The target is an ATP cone domain-containing protein from Clostridiaceae: MKVIKRDGRTQEFDISKIMVSIERSSDDAGNPMTSSDILNVSEDIKNKIWKDFKNKVGYNDIRNIVIEELTNAGFESVSKAYESQ

The starting binder is an antibody Fv: VH: QVQLVQSGAEVKKPGSSVKVSCKASGGSISKYVLGWVRQAPGQGLEWVGSVLALFGLTNYARKFQGRVTITADKSSNIAYMELTSLRFEDTAVYYCARAGRAGERLEPRRRGNAFYVWGQGTTVTVSS VL: QSALTQPPSASGSPGQSVTISCTGTYNDVFNDDDVSWYQQHAGKVPKLMIFEVSKRPSGVPDRFSGSKSGNTASLTVSGLQAEDEADYYCSSASLAKIRAVFGGGTKLTVL

Modelled complex:
Amino acid sequence: MKVIKRDGRTQEFDISKIMVSIERSSDDAGNPMTSSDILNVSEDIKNKIWKDFKNKVGYNDIRNIVIEELTNAGFESVSKAYESQ
Amino acid sequence: QVQLVQSGAEVKKPGSSVKVSCKASGGSISKYVLGWVRQAPGQGLEWVGSVLALFGLTNYARKFQGRVTITADKSSNIAYMELTSLRFEDTAVYYCARAGRAGERLEPRRRGNAFYVWGQGTTVTVSS
Amino acid sequence: QSALTQPPSASGSPGQSVTISCTGTYNDVFNDDDVSWYQQHAGKVPKLMIFEVSKRPSGVPDRFSGSKSGNTASLTVSGLQAEDEADYYCSSASLAKIRAVFGGGTKLTVL
């Protein structure tokens, strides 16, 4: 899976970057997620990306999926913190 | 209750390779960090590397970069550590260890990954 | 060399308290509250005694306690018993970076 960055460059999809961003947003929201929460949401995010995209996914598409999956998992304050990045 | 059972002791020559297995029972390895930690005779614990099989992620201590490969087979619930270009100083007991509490799906809070479950260790002896 | 520094030895008499320090050289190593402590008796596998700075797994006596101030974590063993004679290792691990580190270890002797 390739990620199309804002500047048009492509990179390999890297779930660890998403996990770092979620950790930071969780801390910023003052509602820290556990390692279990982070891994479960990250798995849902990856599954959604692989379901909806074949070979390439845009930066904004990833961002919207992260926001949606955090909200759906009940981490609305973390989702809002992530969105403000 | 999760248990980790490792493969038996190995005697190897310098320059050869070793592959140690770690089979989990009573729980999955897929959603847990599984680490490899070694201890040379009379020495302390030294982290070699870890795998998170859920995402196929690995990381290795800088000292082992290029000589170690850690893998996990989710279907068999077995993890492996392969160390190549063996040296005399690689003589050690090699442990596998799993993060998270026994009987729980995922357990370290706030990004902690303490090793709750340890294998019995595998002695690797490198001698000519 | 480890990013976690421990004294090589510590000692106390039965009934006393002993504190073992663990000092990190980088803030990423301690990842906020991510400190654990392992006990290892001679010839045995390591056993988790403390996780997340100060929490005890089930079955670990409450005379084992942990704390952290700044870049230094501490393990305190109160009411020392002969069975506490072992090597003790501090550790820190990161989930997102799939990384761990161990201190050099402290040999605790019960006099």

The site is mostly helical. Target Ile15, Met19, Val20, Ile38 and Leu39 offer a hydrophobic surface, accompanied by acidic Glu23, Asp27, Asp37 and Glu43 and a loop from Pro32 to Thr34. All structures and binding effects here are inferred by computation, not observed.

Numbering is sequential along each chain, and antibody residues are marked heavy-chain or light-chain. Each variant is made from, and compared with, the best design so far, called the template.

Q: Light-chain Ala96 rests on target Val20, while heavy-chain Leu106 has no stable contact. What follows from light-chain p.Ala96Lys with heavy-chain p.Leu106Phe?

A: The pair is predicted to be tolerated, and the template stays. The lysine keeps the Val20 contact and forms a salt bridge with target Glu23, while the phenylalanine finds no partner. An exposed ion pair may only repay the cost of shedding water.

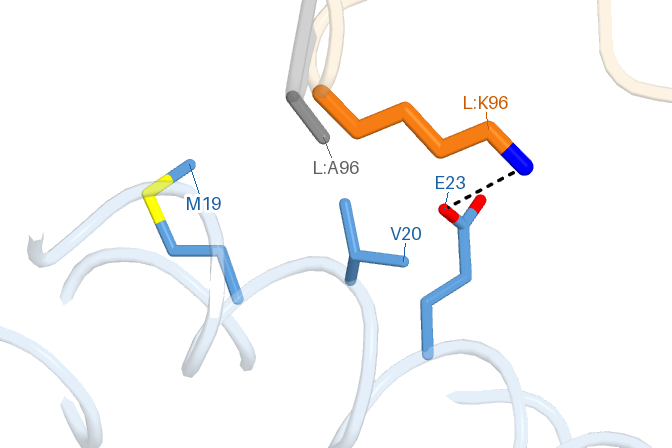
Light-chain p.Ala96Lys beside target Met19, Val20 and Glu23, with the old side chain gray, the new orange and the target blue. In every panel, a dashed line is a polar contact in that particular model; a bond that most other predictions lack is treated as absent in the text.

Q: Heavy-chain Arg110 grazes target Pro32 through Ser35, and heavy-chain Arg105 makes no lasting contact. What do p.Arg105Tyr and p.Arg110Leu do?

A: Computed binding hardly moves, so neither is kept. The leucine brushes target Thr34, the tyrosine stays unengaged, and heavy-chain Arg111 gains a backbone hydrogen bond with target Ser35. Neither replaced charge seems essential.

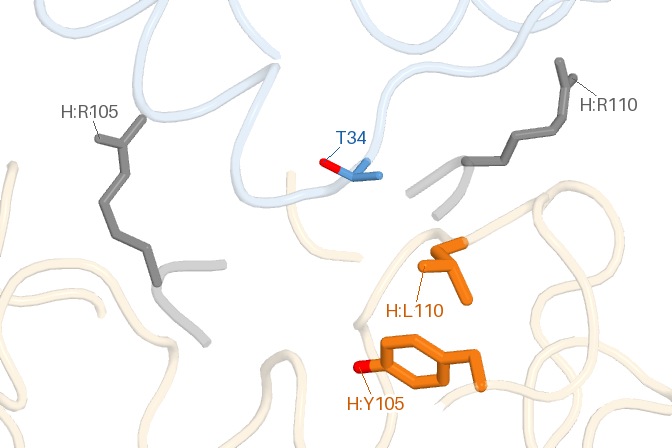
Heavy-chain p.Arg110Leu and p.Arg105Tyr with target Thr34, the old binder overlaid on the new pose.

Q: Heavy-chain Phe55, in CDR-H2, lies against target Ile15, Met19, Ser42, Glu43 and Lys46. Heavy-chain Arg111, in CDR-H3, touches target Glu23 and pairs with Asp27. How do p.Phe55Leu and p.Arg111Ala fare?

A: They are predicted to be severely damaging and are dropped. The complex cannot be modelled reliably. Losing a broad aromatic contact, a salt bridge or both could be responsible.

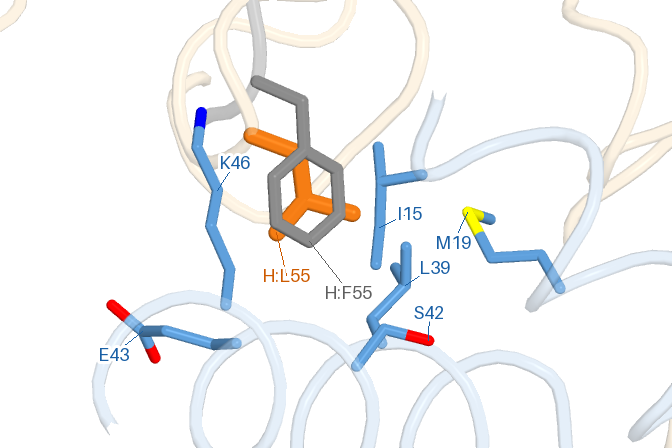
Heavy-chain p.Phe55Leu among target Ile15, Met19, Leu39, Ser42, Glu43 and Lys46.

Q: Light-chain Asp32 sits near target Asp27, and heavy-chain Arg110 skims the target loop. What about light-chain p.Asp32Lys with heavy-chain p.Arg110His?

A: The modelled interface improves, and both swaps enter the template. The lysine has no regular partner and the histidine only grazes target Thr34. Heavy-chain Arg111 trades packing on target Glu23 for a backbone bond with Ser35. Relief of repulsion between the aspartates is a plausible cause, though neither swap is tested alone.

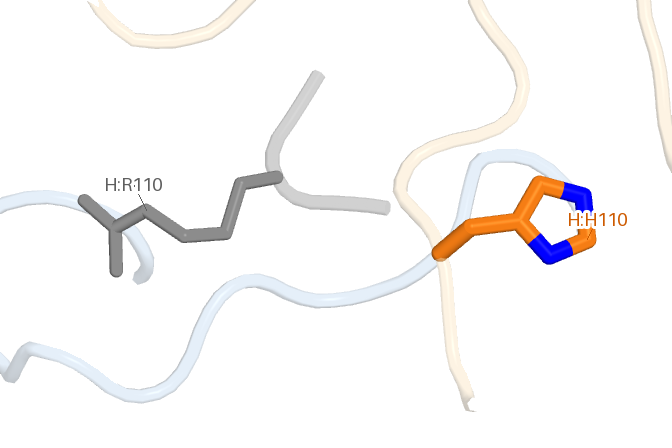
Heavy-chain p.Arg110His, with the old binder overlaid on the new pose.

Q: Heavy-chain Phe55 now also touches target Leu39, while heavy-chain His110 just reaches target Thr34. What happens with p.Phe55Tyr and p.His110Phe?

A: Computed binding goes down, and the template stands. The tyrosine hydrogen-bonds to target Glu43 but loses Leu39, Ser42 and Lys46, and heavy-chain Lys31 loses its salt bridge to that glutamate. The new phenylalanine still only brushes Thr34, so the hydroxyl, which may displace the ring, is the likelier cause.

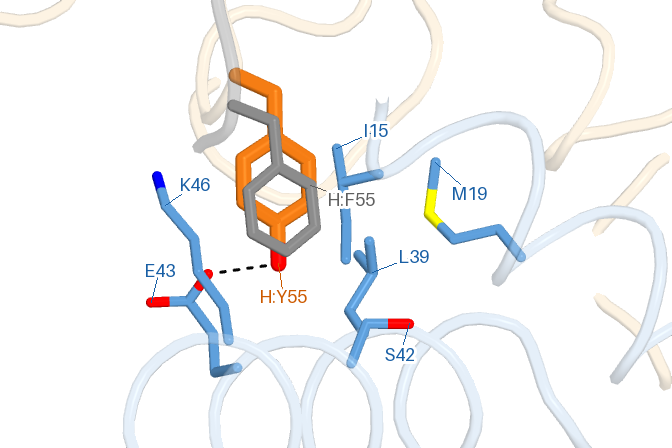
Heavy-chain p.Phe55Tyr among target residues including Met19, Leu39 and Glu43.

Q: In CDR-L3, light-chain Ser94 hydrogen-bonds to target Glu23, and light-chain Ala96 meets target Met19 and Val20. What is the effect of p.Ser94Tyr and p.Ala96Met?

A: Predicted binding stays level, and neither is adopted. The tyrosine preserves the bond, while the methionine lies on target Met19, Ser35 and Ile38. Other antibody contacts with target Ser35, Ile38 and Leu39 disappear, suggesting that the extra bulk merely redistributes contact.

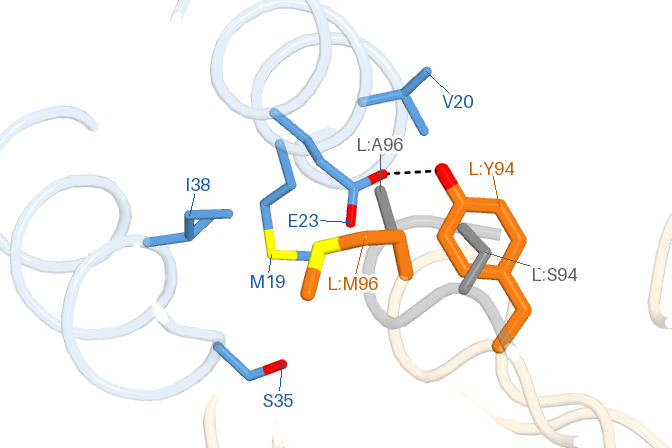
Light-chain p.Ala96Met and p.Ser94Tyr with target Met19, Val20, Glu23, Ser35 and Ile38.

Q: Heavy-chain Leu54 leans on target Leu39, and heavy-chain Phe55 covers the patch around target Ile15 and Met19. What comes of p.Leu54Glu and p.Phe55Pro?

A: The modelled interface deteriorates sharply, leaving no dependable pose, and the variant is discarded. Glutamate brings negative charge toward an acidic surface, while proline removes the aromatic ring and may distort the loop.

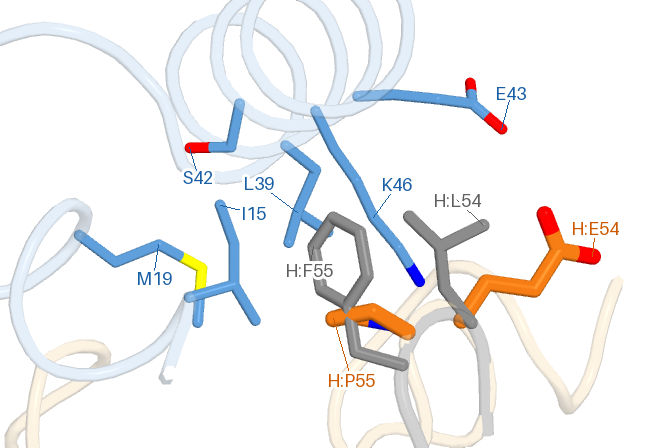
Heavy-chain p.Phe55Pro and p.Leu54Glu overlaid on the earlier pose, near target Ile15, Met19, Leu39 and Glu43.

Q: Heavy-chain Gly112 lightly touches target Ser35. What if p.Gly112Trp accompanies heavy-chain p.Leu54Val, at the contact with target Leu39?

A: The combination is predicted to be damaging and is not kept. The valine loses Leu39, and the tryptophan still only grazes Ser35. Despite gains elsewhere, including a salt bridge to target Glu23, heavy-chain Arg111 loses its backbone bonds with Ser35. Shorter reach or a less flexible CDR-H3 could explain the decline.

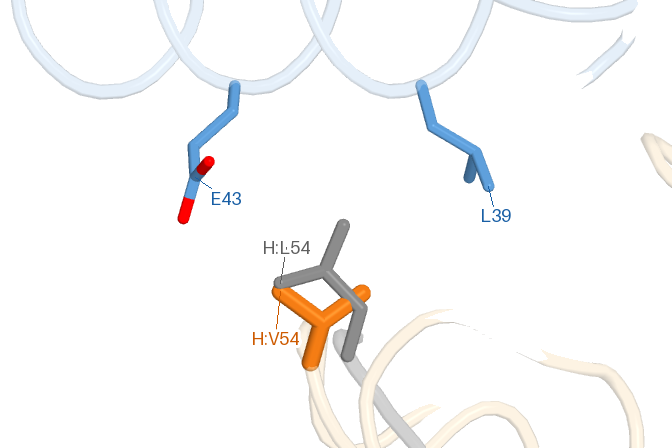
Heavy-chain p.Leu54Val beside target Leu39 and Glu43.

Q: Heavy-chain Leu52 contacts target Leu39, while heavy-chain Arg109 lies along target Thr34 and pairs with Asp37. Where do p.Leu52Phe and p.Arg109His lead?

A: Computed binding falls steeply, so the template is unchanged. No trustworthy arrangement emerges. The phenylalanine may crowd Leu39, and a shorter, mostly neutral histidine probably cannot maintain the salt bridge.

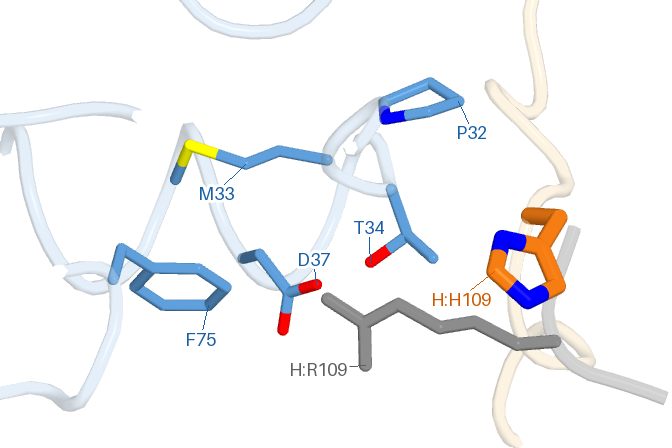
Heavy-chain p.Arg109His with target Pro32, Met33, Thr34, Asp37 and Phe75.

Q: Light-chain Asn31 brushes target Asp27, and light-chain Ser94 bonds to target Glu23. How does p.Asn31Arg with p.Ser94Tyr compare?

A: It is predicted to be neutral and is set aside. The tyrosine both bonds to and rests on Glu23, but the arginine finds no steady partner. Light-chain Lys32 pairs with target Asp27, a gain perhaps offset by lost heavy-chain contacts with target Leu39 and Asn40.

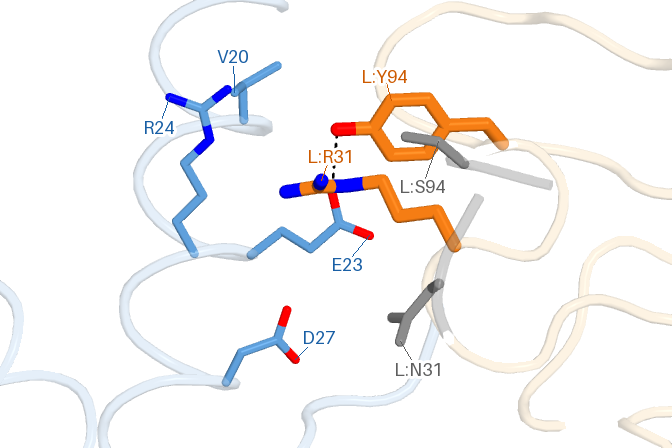
Light-chain p.Ser94Tyr and p.Asn31Arg near target Val20, Glu23, Arg24 and Asp27.

Q: Heavy-chain Lys31, in CDR-H1, hydrogen-bonds to target Asn40 and pairs with Glu43, which heavy-chain Phe55 also touches. What results from p.Lys31Ser and p.Phe55Ile?

A: Heavy damage is predicted, with no credible pose, and both are rejected. Serine lacks lysine's charge and reach, and branched isoleucine probably cannot cover the surface a flat ring does. Their shares of the loss are unknown.

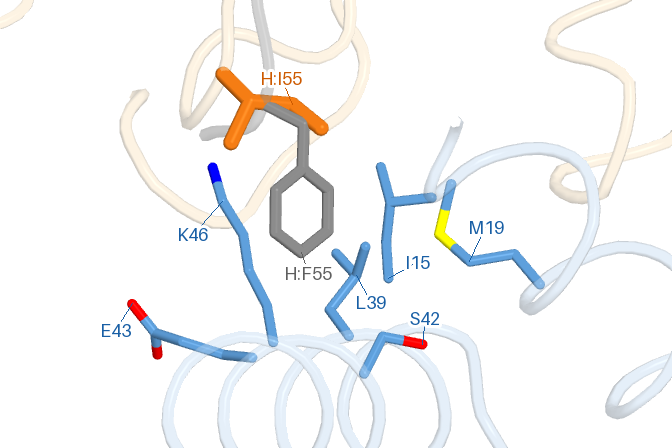
Heavy-chain p.Phe55Ile overlaid on the earlier pose, near target Ile15, Met19, Leu39 and Glu43.

Q: Heavy-chain His110 and light-chain Lys97 make glancing contact with target Thr34 and Val20, respectively. What about heavy-chain p.His110Ser with light-chain p.Lys97Phe?

A: The modelled interface holds steady, as does the template. The serine still skims Thr34, and the phenylalanine settles against Val20. That added contact may be too peripheral to matter.

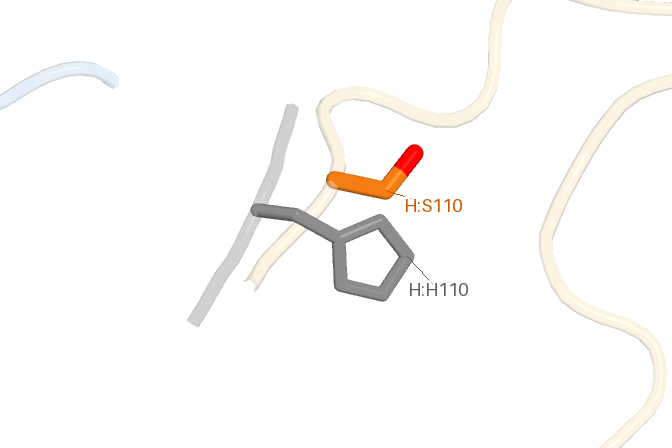
A close view of heavy-chain p.His110Ser.

Q: Heavy-chain Lys31 engages target Asn40 and Glu43, and light-chain Ser94 engages target Glu23. What do heavy-chain p.Lys31Arg and light-chain p.Ser94Thr bring?

A: Together they are predicted to be tolerated, without replacing the template. Arginine reproduces both lysine interactions, whereas threonine loses the hydrogen bond. That bond may be dispensable, or balanced by new packing of heavy-chain Leu57 on target Ile15 and Ser16.

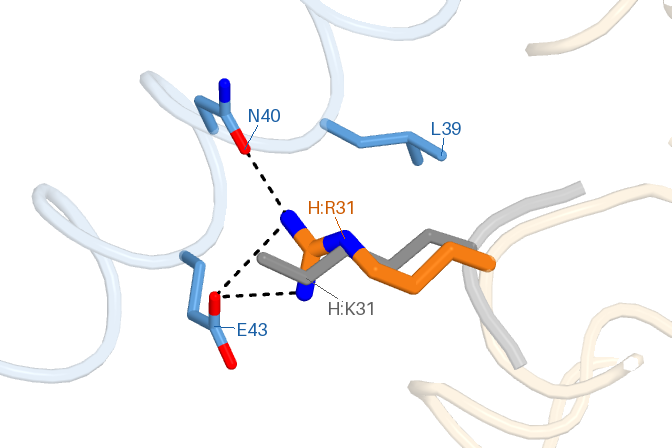
Heavy-chain p.Lys31Arg beside target Leu39, Asn40 and Glu43.

Q: Heavy-chain Arg101 and Gly103, in CDR-H3, have no consistent target contact. How do p.Arg101Leu and p.Gly103Pro turn out?

A: Computed binding goes up, and both join the template. Neither new residue engages the target steadily. Heavy-chain Leu57 gains target Ser16, while heavy-chain Asn113 loses a bond to target Ser35. These contacts do not explain the gain, though proline might steady the loop.

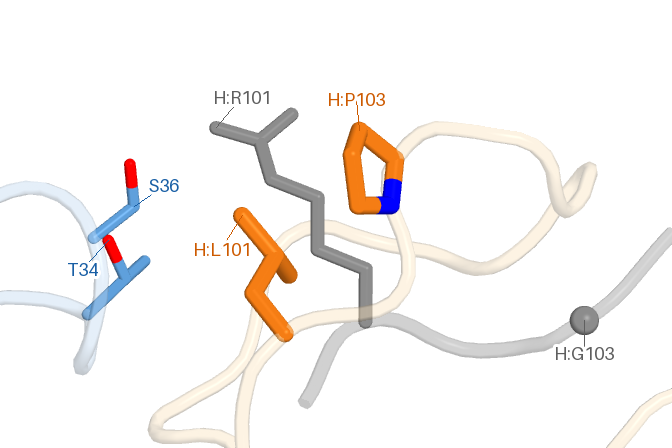
Heavy-chain p.Arg101Leu and p.Gly103Pro with target Thr34 and Ser36.

Q: Heavy-chain Leu52 now sits against target Met19 and Leu39, while heavy-chain Leu101 remains unengaged. What follows p.Leu52Ala and p.Leu101Val?

A: The modelled interface deteriorates greatly, and both leucines stay. The valine reaches target Thr34, but the alanine loses both contacts, and heavy-chain Lys31 lets go of target Asn40 and Glu43. A gap in the hydrophobic packing is the likely cause.

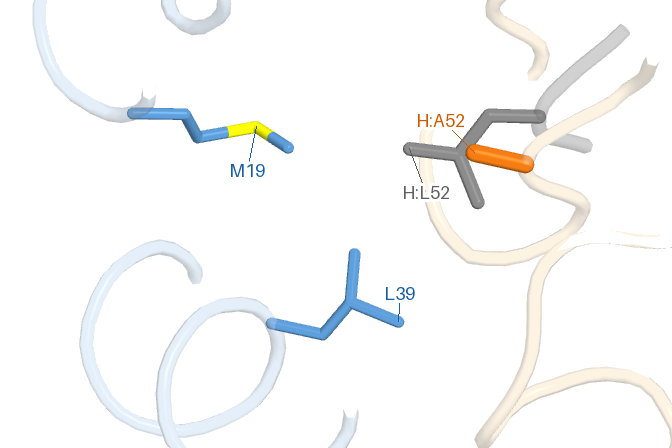
Heavy-chain p.Leu52Ala beside target Met19 and Leu39.

Q: Heavy-chain Arg111 pairs with target Asp27 and bonds through its backbone to target Ser35, which heavy-chain Gly112 grazes. What happens with p.Arg111Tyr and p.Gly112Ser?

A: Computed binding drops, and neither is retained. The pose shifts: the tyrosine lies on target Ser35, Ser36 and Leu39, while the serine has no stable contact. Heavy-chain Leu52 and Leu54 both lose target Leu39. The new packing apparently cannot replace these contacts and the salt bridge.

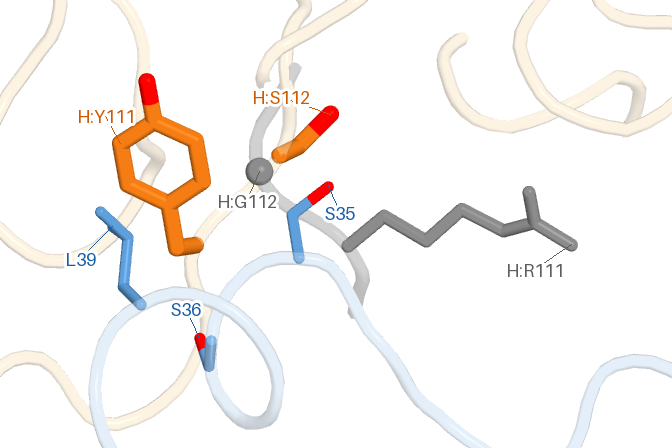
Heavy-chain p.Arg111Tyr and p.Gly112Ser near target Ser35, Ser36 and Leu39, the old binder overlaid on the new pose.

Q: Light-chain Asp34 lacks a steady partner, and heavy-chain Lys31 holds target Asn40 and Glu43. What does light-chain p.Asp34Tyr do alongside heavy-chain p.Lys31Arg?

A: The pair is predicted to be advantageous and is carried forward. The tyrosine packs against and hydrogen-bonds to target Asp27, and the arginine keeps the lysine's partners. Heavy-chain His110 takes over the backbone bond to target Ser35, as heavy-chain Arg111 reaches target Met33 and Ile38. Since p.Lys31Arg appeared earlier in a neutral variant, the tyrosine may matter more, but it is not tested alone.

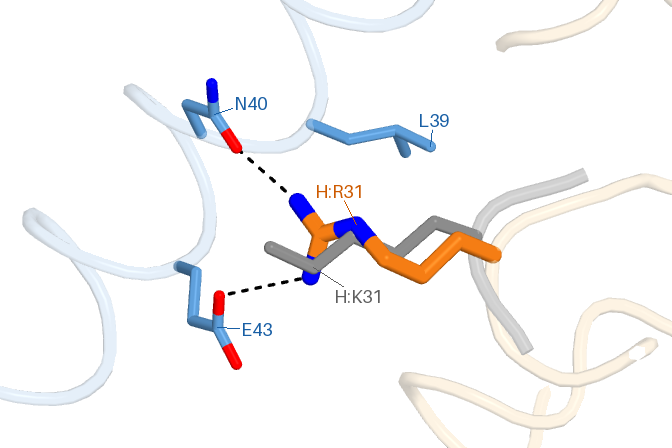
Heavy-chain p.Lys31Arg with target Leu39, Asn40 and Glu43.

This last variant is the best design overall: VH: QVQLVQSGAEVKKPGSSVKVSCKASGGSISRYVLGWVRQAPGQGLEWVGSVLALFGLTNYARKFQGRVTITADKSSNIAYMELTSLRFEDTAVYYCARAGLAPERLEPRHRGNAFYVWGQGTTVTVSS VL: QSALTQPPSASGSPGQSVTISCTGTYNDVFNKDYVSWYQQHAGKVPKLMIFEVSKRPSGVPDRFSGSKSGNTASLTVSGLQAEDEADYYCSSASLAKIRAVFGGGTKLTVL

It carries heavy-chain p.Lys31Arg, p.Arg101Leu, p.Gly103Pro and p.Arg110His, plus light-chain p.Asp32Lys and p.Asp34Tyr. Its predicted binding is far better than the starting design's, with moderate confidence in the modelled interface.

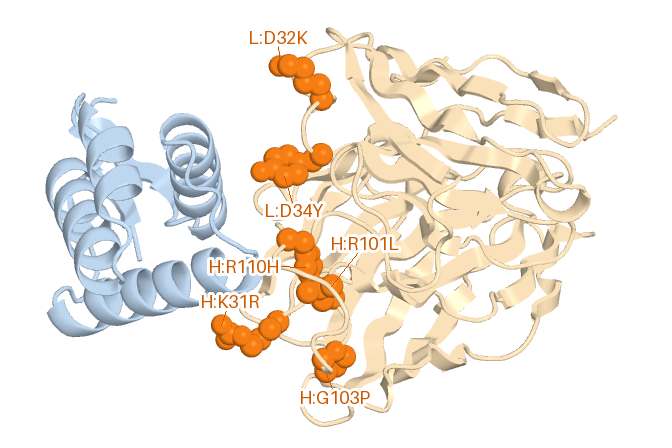
The final complex, with the target pale blue, the binder pale orange and the changed side chains as orange spheres.

The predictions favor a hydrophobic CDR-H2, with heavy-chain Phe55 across target Ile15, Met19 and the helix bearing Glu43, supported by heavy-chain Leu52, Leu54 and Leu57. Around it, they favor positive charges facing acids: lysine or arginine at heavy-chain 31 for target Glu43, heavy-chain Arg109 for target Asp37, and heavy-chain Arg111 for target Glu23 and Asp27. Near Asp27, light-chain Lys32 and Tyr34 appear preferable to aspartates. Heavy-chain Leu101 with Pro103 seems to help indirectly, while heavy-chain 110 and light-chain 94, 96 and 97 accept some variety.

Because swaps come in pairs, individual effects remain inferences. Still, the predictions argue against replacing heavy-chain Phe55, resizing heavy-chain Leu52, shortening or charging heavy-chain Leu54, adding a side chain at heavy-chain Gly112, or giving up those salt bridges.